# Design review: a minibinder against an Ig-like SoxY domain-containing protein

Target sequence: MAMTLSDLCVPDNPQRRRGLVWAASACWMATHLSGQASSMTDMSSEGIDLVFPRLADTGNAVPLQARIRAPEGTFLKSLRIILPENPNPLALQLKLHGEPQSYQLNTRLRLAASQSVWVVAAFSNGTERANSAPTVITSTACLDDS

Starting binder: GYYYYFELLIMAGTIPVTLVVVIAIDDNPRARVRIRAAGGEEAEEAVEEAEAEAEEAEDDNYYYLRFRLRLRGGFYIEMNALFRRRR

Folding the sequences together gives this model.
Amino acid sequence: MAMTLSDLCVPDNPQRRRGLVWAASACWMATHLSGQASSMTDMSSEGIDLVFPRLADTGNAVPLQARIRAPEGTFLKSLRIILPENPNPLALQLKLHGEPQSYQLNTRLRLAASQSVWVVAAFSNGTERANSAPTVITSTACLDDS
Amino acid sequence: GYYYYFELLIMAGTIPVTLVVVIAIDDNPRARVRIRAAGGEEAEEAVEEAEAEAEEAEDDNYYYLRFRLRLRGGFYIEMNALFRRRR
Repeated sequence: MAMTLSDLCVPDNPQRRRGLVWAASACWMATHLSGQASSMTDMSSEGIDLVFPRLADTGNAVPLQARIRAPEGTFLKSLRIILPENPNPLALQLKLHGEPQSYQLNTRLRLAASQSVWVVAAFSNGTERANSAPTVITSTACLDDS
Repeated sequence: GYYYYFELLIMAGTIPVTLVVVIAIDDNPRARVRIRAAGGEEAEEAVEEAEAEAEEAEDDNYYYLRFRLRLRGGFYIEMNALFRRRR
């Protein structure tokens, strides 16, 4: 099992360049038609708790903590962080192939302008939930090198 | 052992970076982490730090997974999750 000599802390496993065919072709997928769960403002915020500063001196590295608890009997399938006023509104997308019951994310986001961050969670039963938190950027410098 | 994988799409800088993170949970205390990126070696070279740790929960059907990633340019993410040990 040469590929599996991949102690990932030991990078002398060259067969992983070719032996693994996890094509990282991000299927952007696709887009799917919106019709029902397309509006984040109509989704329940239950189970999604956000910590996000009300004021940030710059938008360069605004901290976000998100905790997601899946509905009973389900698990979290994917999570998206959306910054509607950024040139690229989808800041992060996570697709999980485990079956987590609860999930906590800590990251830092680059905001192009004062706005609300949105966190959208999709669960194994086909439902989605979302929550948001606003912040105001008090400096106008260096807003957009995302 | 077990392994889990997940995809991270990070919209940092001028191009998106998609990482497939494979975590092999074997002999604690440290899980093995393997990362593949769309864009080949250049995207993989952007990874400055990737670590994972796994710990059994009180219920031995579950474990906690902590994952920490830092990219060149300062992007950072930390994840903590409770996963079912097997399906």

All structures and binding outcomes here were computed predictions, not measurements.

## The edges formed by binder strands 1 and 6

Step 1 changed binder Leu9 to Lys, which I read as a non-event for predicted binding. Both residues made a backbone hydrogen bond from strand 1 to target Gln93, though only leucine rested against it. Nearby, binder Ile10 gained target Leu92, while binder Met11 lost its packing with target Leu90 and Ala91. The backbone probably mattered more here than the side chain. The starting design remained the incumbent.

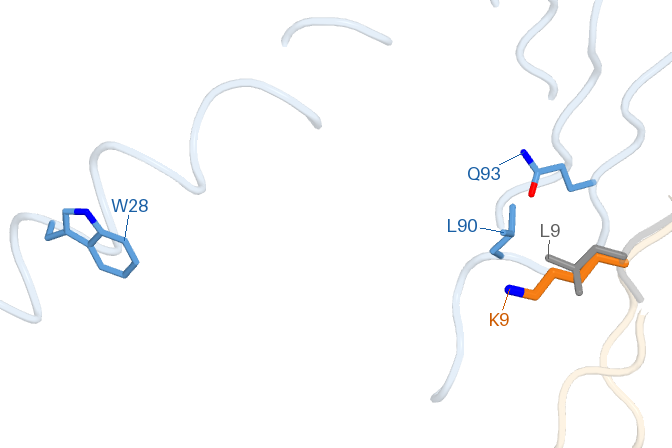
Binder Leu9 to Lys, with the old side chain gray, the new one orange, and target Trp28, Leu90 and Gln93 blue. These views use one predicted model apiece and draw its polar contacts as dashes; a bond that most other predictions lack is treated as absent in the text.

Step 2 was binder Ala81 to Leu: predicted binding went up. This strand 6 position lay against target Tyr103 before and after, and the larger hydrophobic side chain plausibly covered the ring better. The binder also shifted, separating its Met11 from target Leu90 and its Met79 from target Leu105. Leu81 was carried forward.

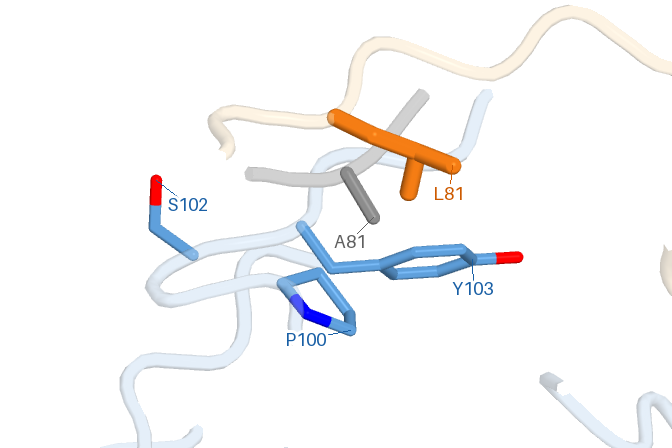
Binder Ala81 to Leu beside target Pro100, Ser102 and Tyr103.

When it came to step 3, with binder Tyr2 to Phe, Tyr5 to Trp, Pro16 to Leu and Val22 to Ala, modelled binding got far worse. Only Tyr5 had held a steady contact, hydrogen bonding to target His97 and lying against it. The variant could not be placed reliably on the target, so damage at that contact could not be told apart from damage to the binder's fold. All four changes were dropped.

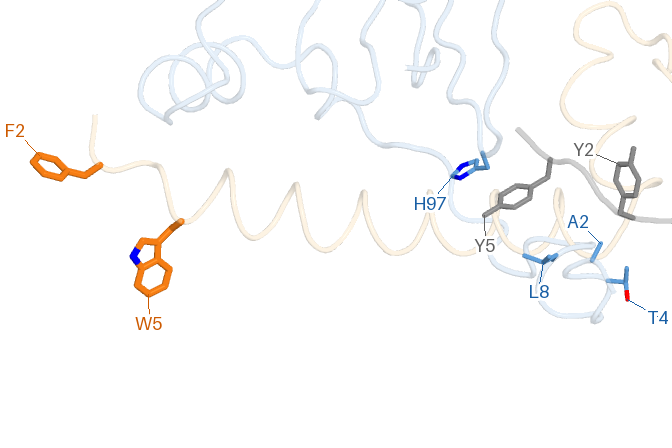
Binder Tyr5 to Trp and Tyr2 to Phe, overlaid on the earlier design's pose, with target Ala2, Thr4, Leu8 and His97.

With binder Arg84 to His in place at step 4, predicted binding fell. Either side chain only grazed target Gln101 from the end of strand 6, and binder Met11 regained target Leu90. These contacts did not explain the loss, and Arg84 stayed.

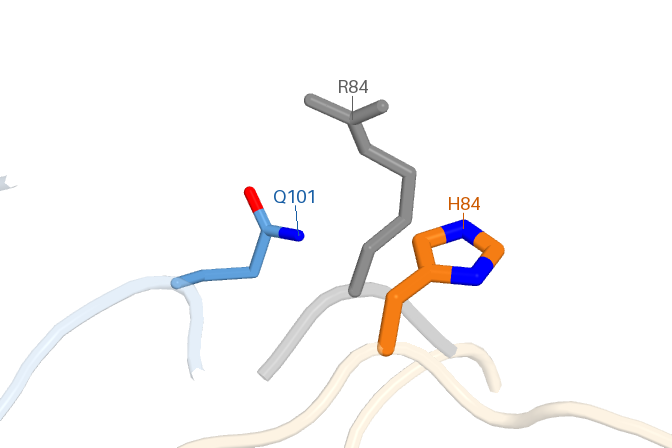
Binder Arg84 to His next to target Gln101.

## Target Tyr103 and the binder's supporting strands

Step 5 combined binder Leu8 to Ile, Thr18 to Pro, Ala38 to Ile and Leu81 to Glu; computed affinity decreased sharply relative to the incumbent. Binder Leu8 had lain against target Leu92 and Leu94, and binder Leu81 against target Tyr103, while the other two had no lasting contacts. No dependable arrangement of the new complex emerged. A charge on a hydrophobic patch or a proline interrupting strand 2 could each have hurt, but neither was isolated. The set was discarded.

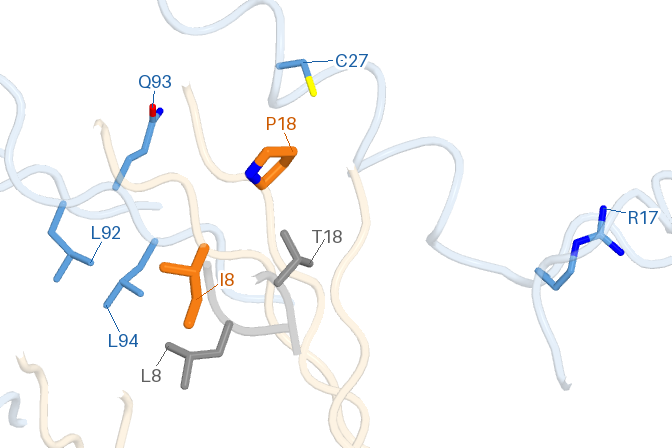
Binder Leu8 to Ile and Thr18 to Pro, with target Arg17, Cys27, Leu92, Gln93 and Leu94.

As I saw it, step 6, binder Leu81 to Met, made no real difference to predicted binding. Methionine met target Tyr103 as leucine had, suggesting that a flexible hydrophobic side chain of similar size could do the same job. The incumbent kept leucine.

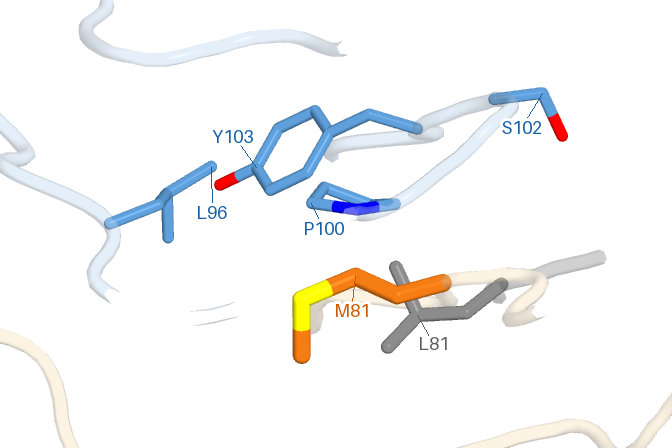
Binder Leu81 to Met among target Leu96, Pro100, Ser102 and Tyr103.

Step 7 was binder Ala38 to Tyr: expected binding stayed put. Neither residue engaged the target steadily from strand 3, so the added ring apparently found nothing useful to hold. Elsewhere, binder Ile10 picked up target Leu92 and binder Met11 stopped packing against target Ala91. The change was not kept.

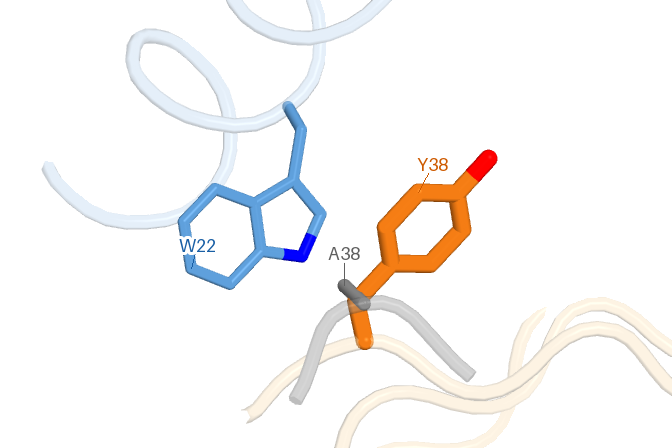
Binder Ala38 to Tyr near target Trp22, with the old binder superimposed on the new pose.

As for step 8, which made binder Tyr3 to Ser, Val22 to Ser, Ala38 to Thr and Leu81 to Met, modelled binding stayed about where it was. The first three positions had no stable target contact in either form, and Met81 again sat against target Tyr103. This tolerance of a small residue at binder position 22 made Val22 to Ala a less likely culprit in step 3. The incumbent stood.

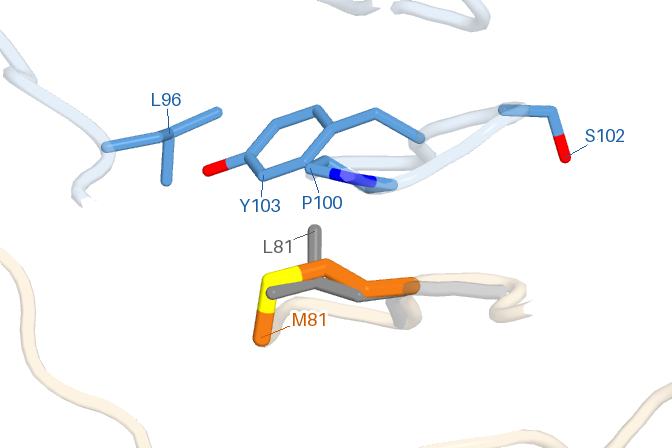
Binder Leu81 to Met, drawn with target Leu96, Pro100, Ser102 and Tyr103.

## The target's leucine patch and binder strand 3

With binder Ile77 to Phe in place at step 9, predicted binding rose. From strand 6, isoleucine had touched target Leu105 and Thr107, whereas phenylalanine spanned target Leu105 and Leu92. The ring probably suited this site because it bridged hydrophobic side chains on two target strands. The binder repositioned, bringing its Leu81 onto target Pro100 and ending the packing of its Leu9 against target Gln93. Phe77 joined the incumbent.

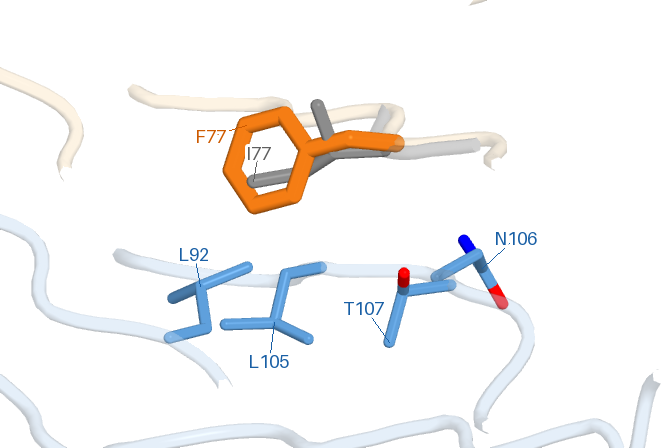
Binder Ile77 to Phe with target Leu92, Leu105, Asn106 and Thr107, the old binder overlaid on the new pose.

Step 10 put Leu8 to Ile, Leu9 to Glu, Phe77 to Ile and Met79 to Gln on the binder; predicted affinity decreased greatly relative to the incumbent. Binder positions 8 and 77 both lost target Leu92, although Ile77 reached target Leu94. Binder position 79 left target Leu94 to contact and hydrogen bond with target Tyr103, while Glu9 kept the backbone bond to target Gln93. As the pose moved, binder Phe6 also lost target Leu94 and binder Tyr4 met target Gly98. Poorer coverage of the leucines was a likely cause, though no single change could be blamed. None was kept.

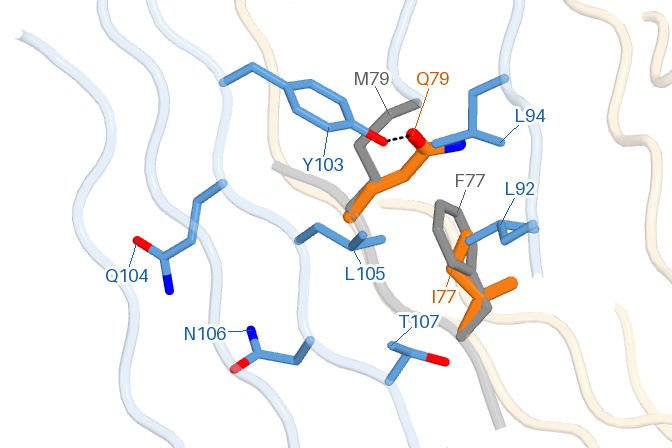
Binder Phe77 to Ile and Met79 to Gln, with target residues including Leu92, Leu94, Tyr103 and Leu105.

In my reading, step 11, binder Arg36 to His, was neutral for computed binding. In the starting design this strand 3 arginine had been near the like charge of target Arg16. By now neither it nor histidine had a persistent target contact, so there may have been no repulsion to relieve. Arg36 remained.

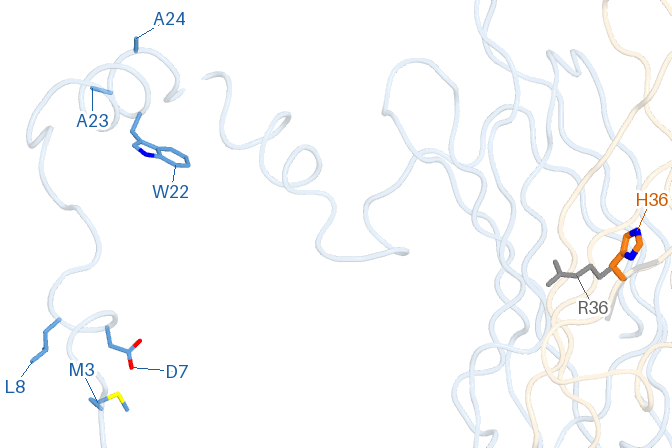
Binder Arg36 to His, with target Met3, Asp7, Leu8 and Trp22 to Ala24.

## The target's Pro100 loop and binder strands 6 and 4

Step 12 was binder Tyr5 to Asp, Leu9 to Glu, Phe83 to Leu and Arg86 to Met: predicted binding went up. Asp5 preserved the hydrogen bond and packing with target His97, Glu9 preserved the backbone bond to target Gln93, and binder loop position 86 still had no steady partner. Leu83 settled against target Pro100, which phenylalanine had only brushed, and binder Leu81 gained target Leu96. A closer fit around the loop was a plausible explanation, but the credit belonged to the group. All four changes were carried forward.

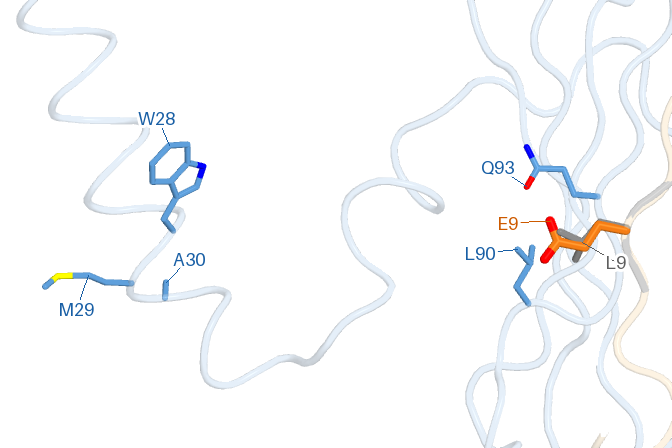
Binder Leu9 to Glu with target Trp28, Met29, Ala30, Leu90 and Gln93.

When it came to binder Leu83 to Gly in step 13, modelled binding got much worse. The contact with target Pro100 vanished, and binder Met79 and Leu81 both lost target Leu96. Binder Tyr4 lost its hydrogen bond to the backbone of target His97, although binder Asp5 gained one and binder Ile10 reached target Leu92. Glycine, with no side chain and a flexible backbone, probably loosened this end of strand 6. Leu83 was retained.

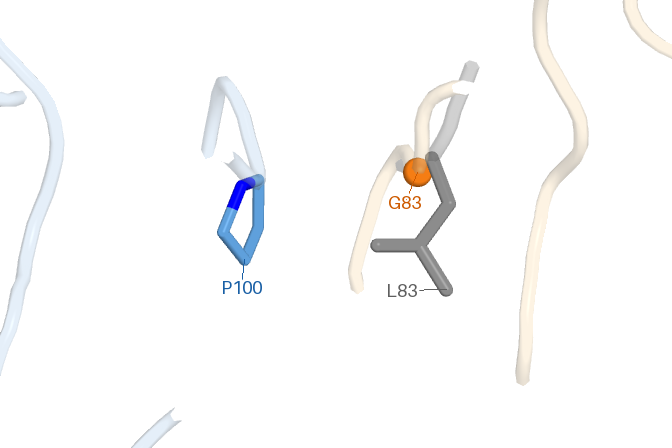
Binder Leu83 to Gly beside target Pro100.

With binder Phe77 to Tyr in place at step 14, expected binding fell steeply. Tyrosine kept target Leu92 but lost target Leu105. Binder Leu8 also came away from target Leu94, and binder Tyr4 lost its hydrogen bond and packing with target His97. The only addition was a hydroxyl, which was presumably too polar or too bulky for this site. Phe77 stayed.

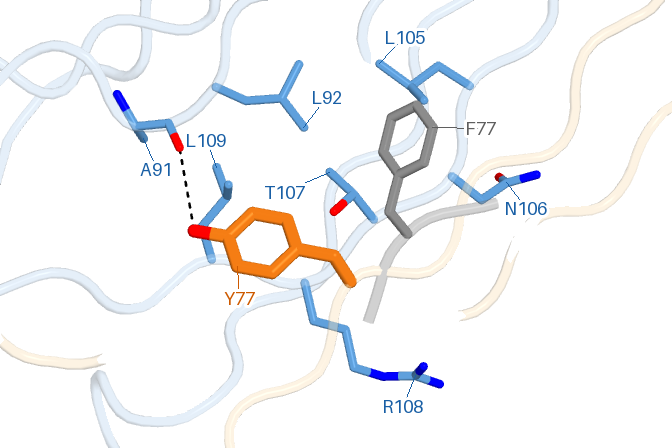
Binder Phe77 to Tyr, with target residues including Leu92, Leu105, Thr107 and Arg108.

Step 15 made Ala54 to Val on the binder; predicted affinity increased relative to the incumbent. This strand 4 position had no consistent target contact either way, so the contacts did not explain the gain. Valine favors strands more than alanine does and may have steadied the fold. It was kept.

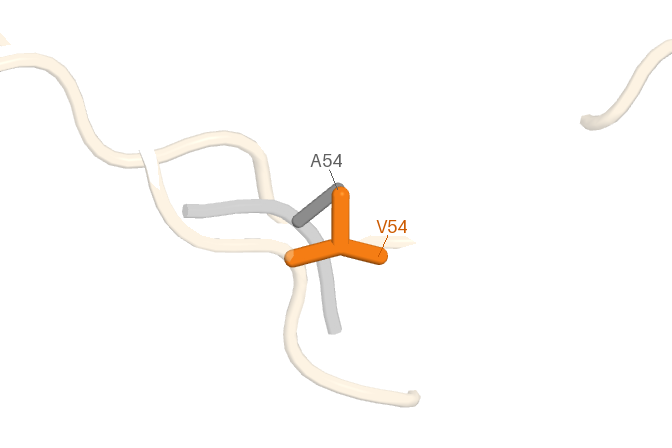
Binder Ala54 to Val, with no target residue near enough to be drawn.

Step 16, binder Leu81 to Ile, was to my eye a large loss for predicted binding. Both isomers touched target Leu96, Pro100 and Tyr103, but binder Met79 lost target Leu94 and Leu96, while binder Phe77 gained target Leu94. Since methionine had been tolerated here earlier, isoleucine's branch next to the backbone may have disturbed the neighboring packing. Leu81 was retained.

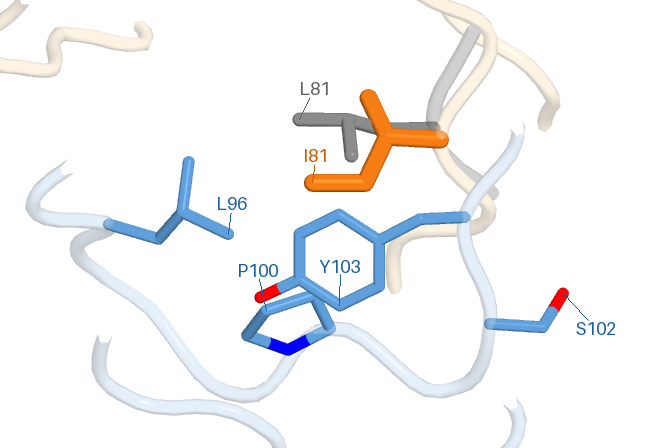
Binder Leu81 to Ile among target Leu96, Pro100, Ser102 and Tyr103.

## The interface as a whole

The best design was the incumbent from step 15, predicted with a confident interface to bind far better than the start. It carried Tyr5 to Asp, Leu9 to Glu, Ala54 to Val, Ile77 to Phe, Ala81 to Leu, Phe83 to Leu and Arg86 to Met.

Final binder: GYYYDFELEIMAGTIPVTLVVVIAIDDNPRARVRIRAAGGEEAEEAVEEAEAEVEEAEDDNYYYLRFRLRLRGGFYFEMNLLLRRMR

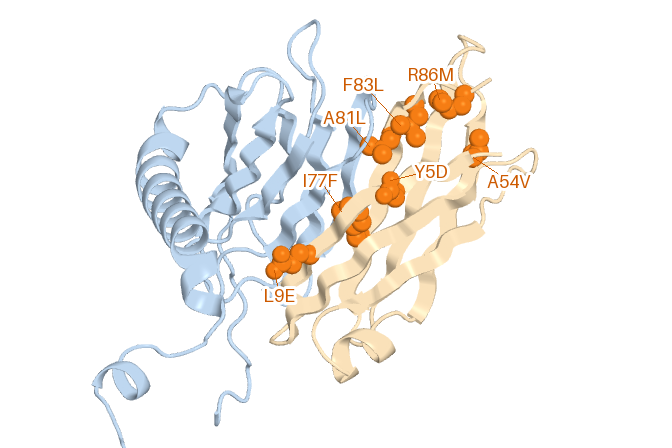
The final complex, with the target pale blue, the binder pale orange, and side chains that differ from the start as orange spheres.

The predictions favored a binder that paired backbones along two target edges: strand 1 with target Ala91, Gln93 and Lys95, and strand 6 with the target stretch from Gln101 to Arg108. Between them, hydrophobic binder Phe6, Leu8, Phe77 and Met79 covered target Leu92, Leu94, Leu96 and Leu105. At the loop, binder Tyr4 and Asp5 supplied hydrogen bonds to target His97.

The clearest predicted preferences on the binder were phenylalanine at 77, leucine or methionine at 81 against target Tyr103, and a side chain such as leucine at 83 against target Pro100. Valine at 54 and arginine at 84 were also favored, for reasons the contacts did not show, while positions 9, 36 and 38 tolerated the single changes tried. The predictions argued against tyrosine at 77, isoleucine at 81 and glycine at 83 and, less certainly because they came with other changes, against polar residues at 79 or 81 and proline at 18.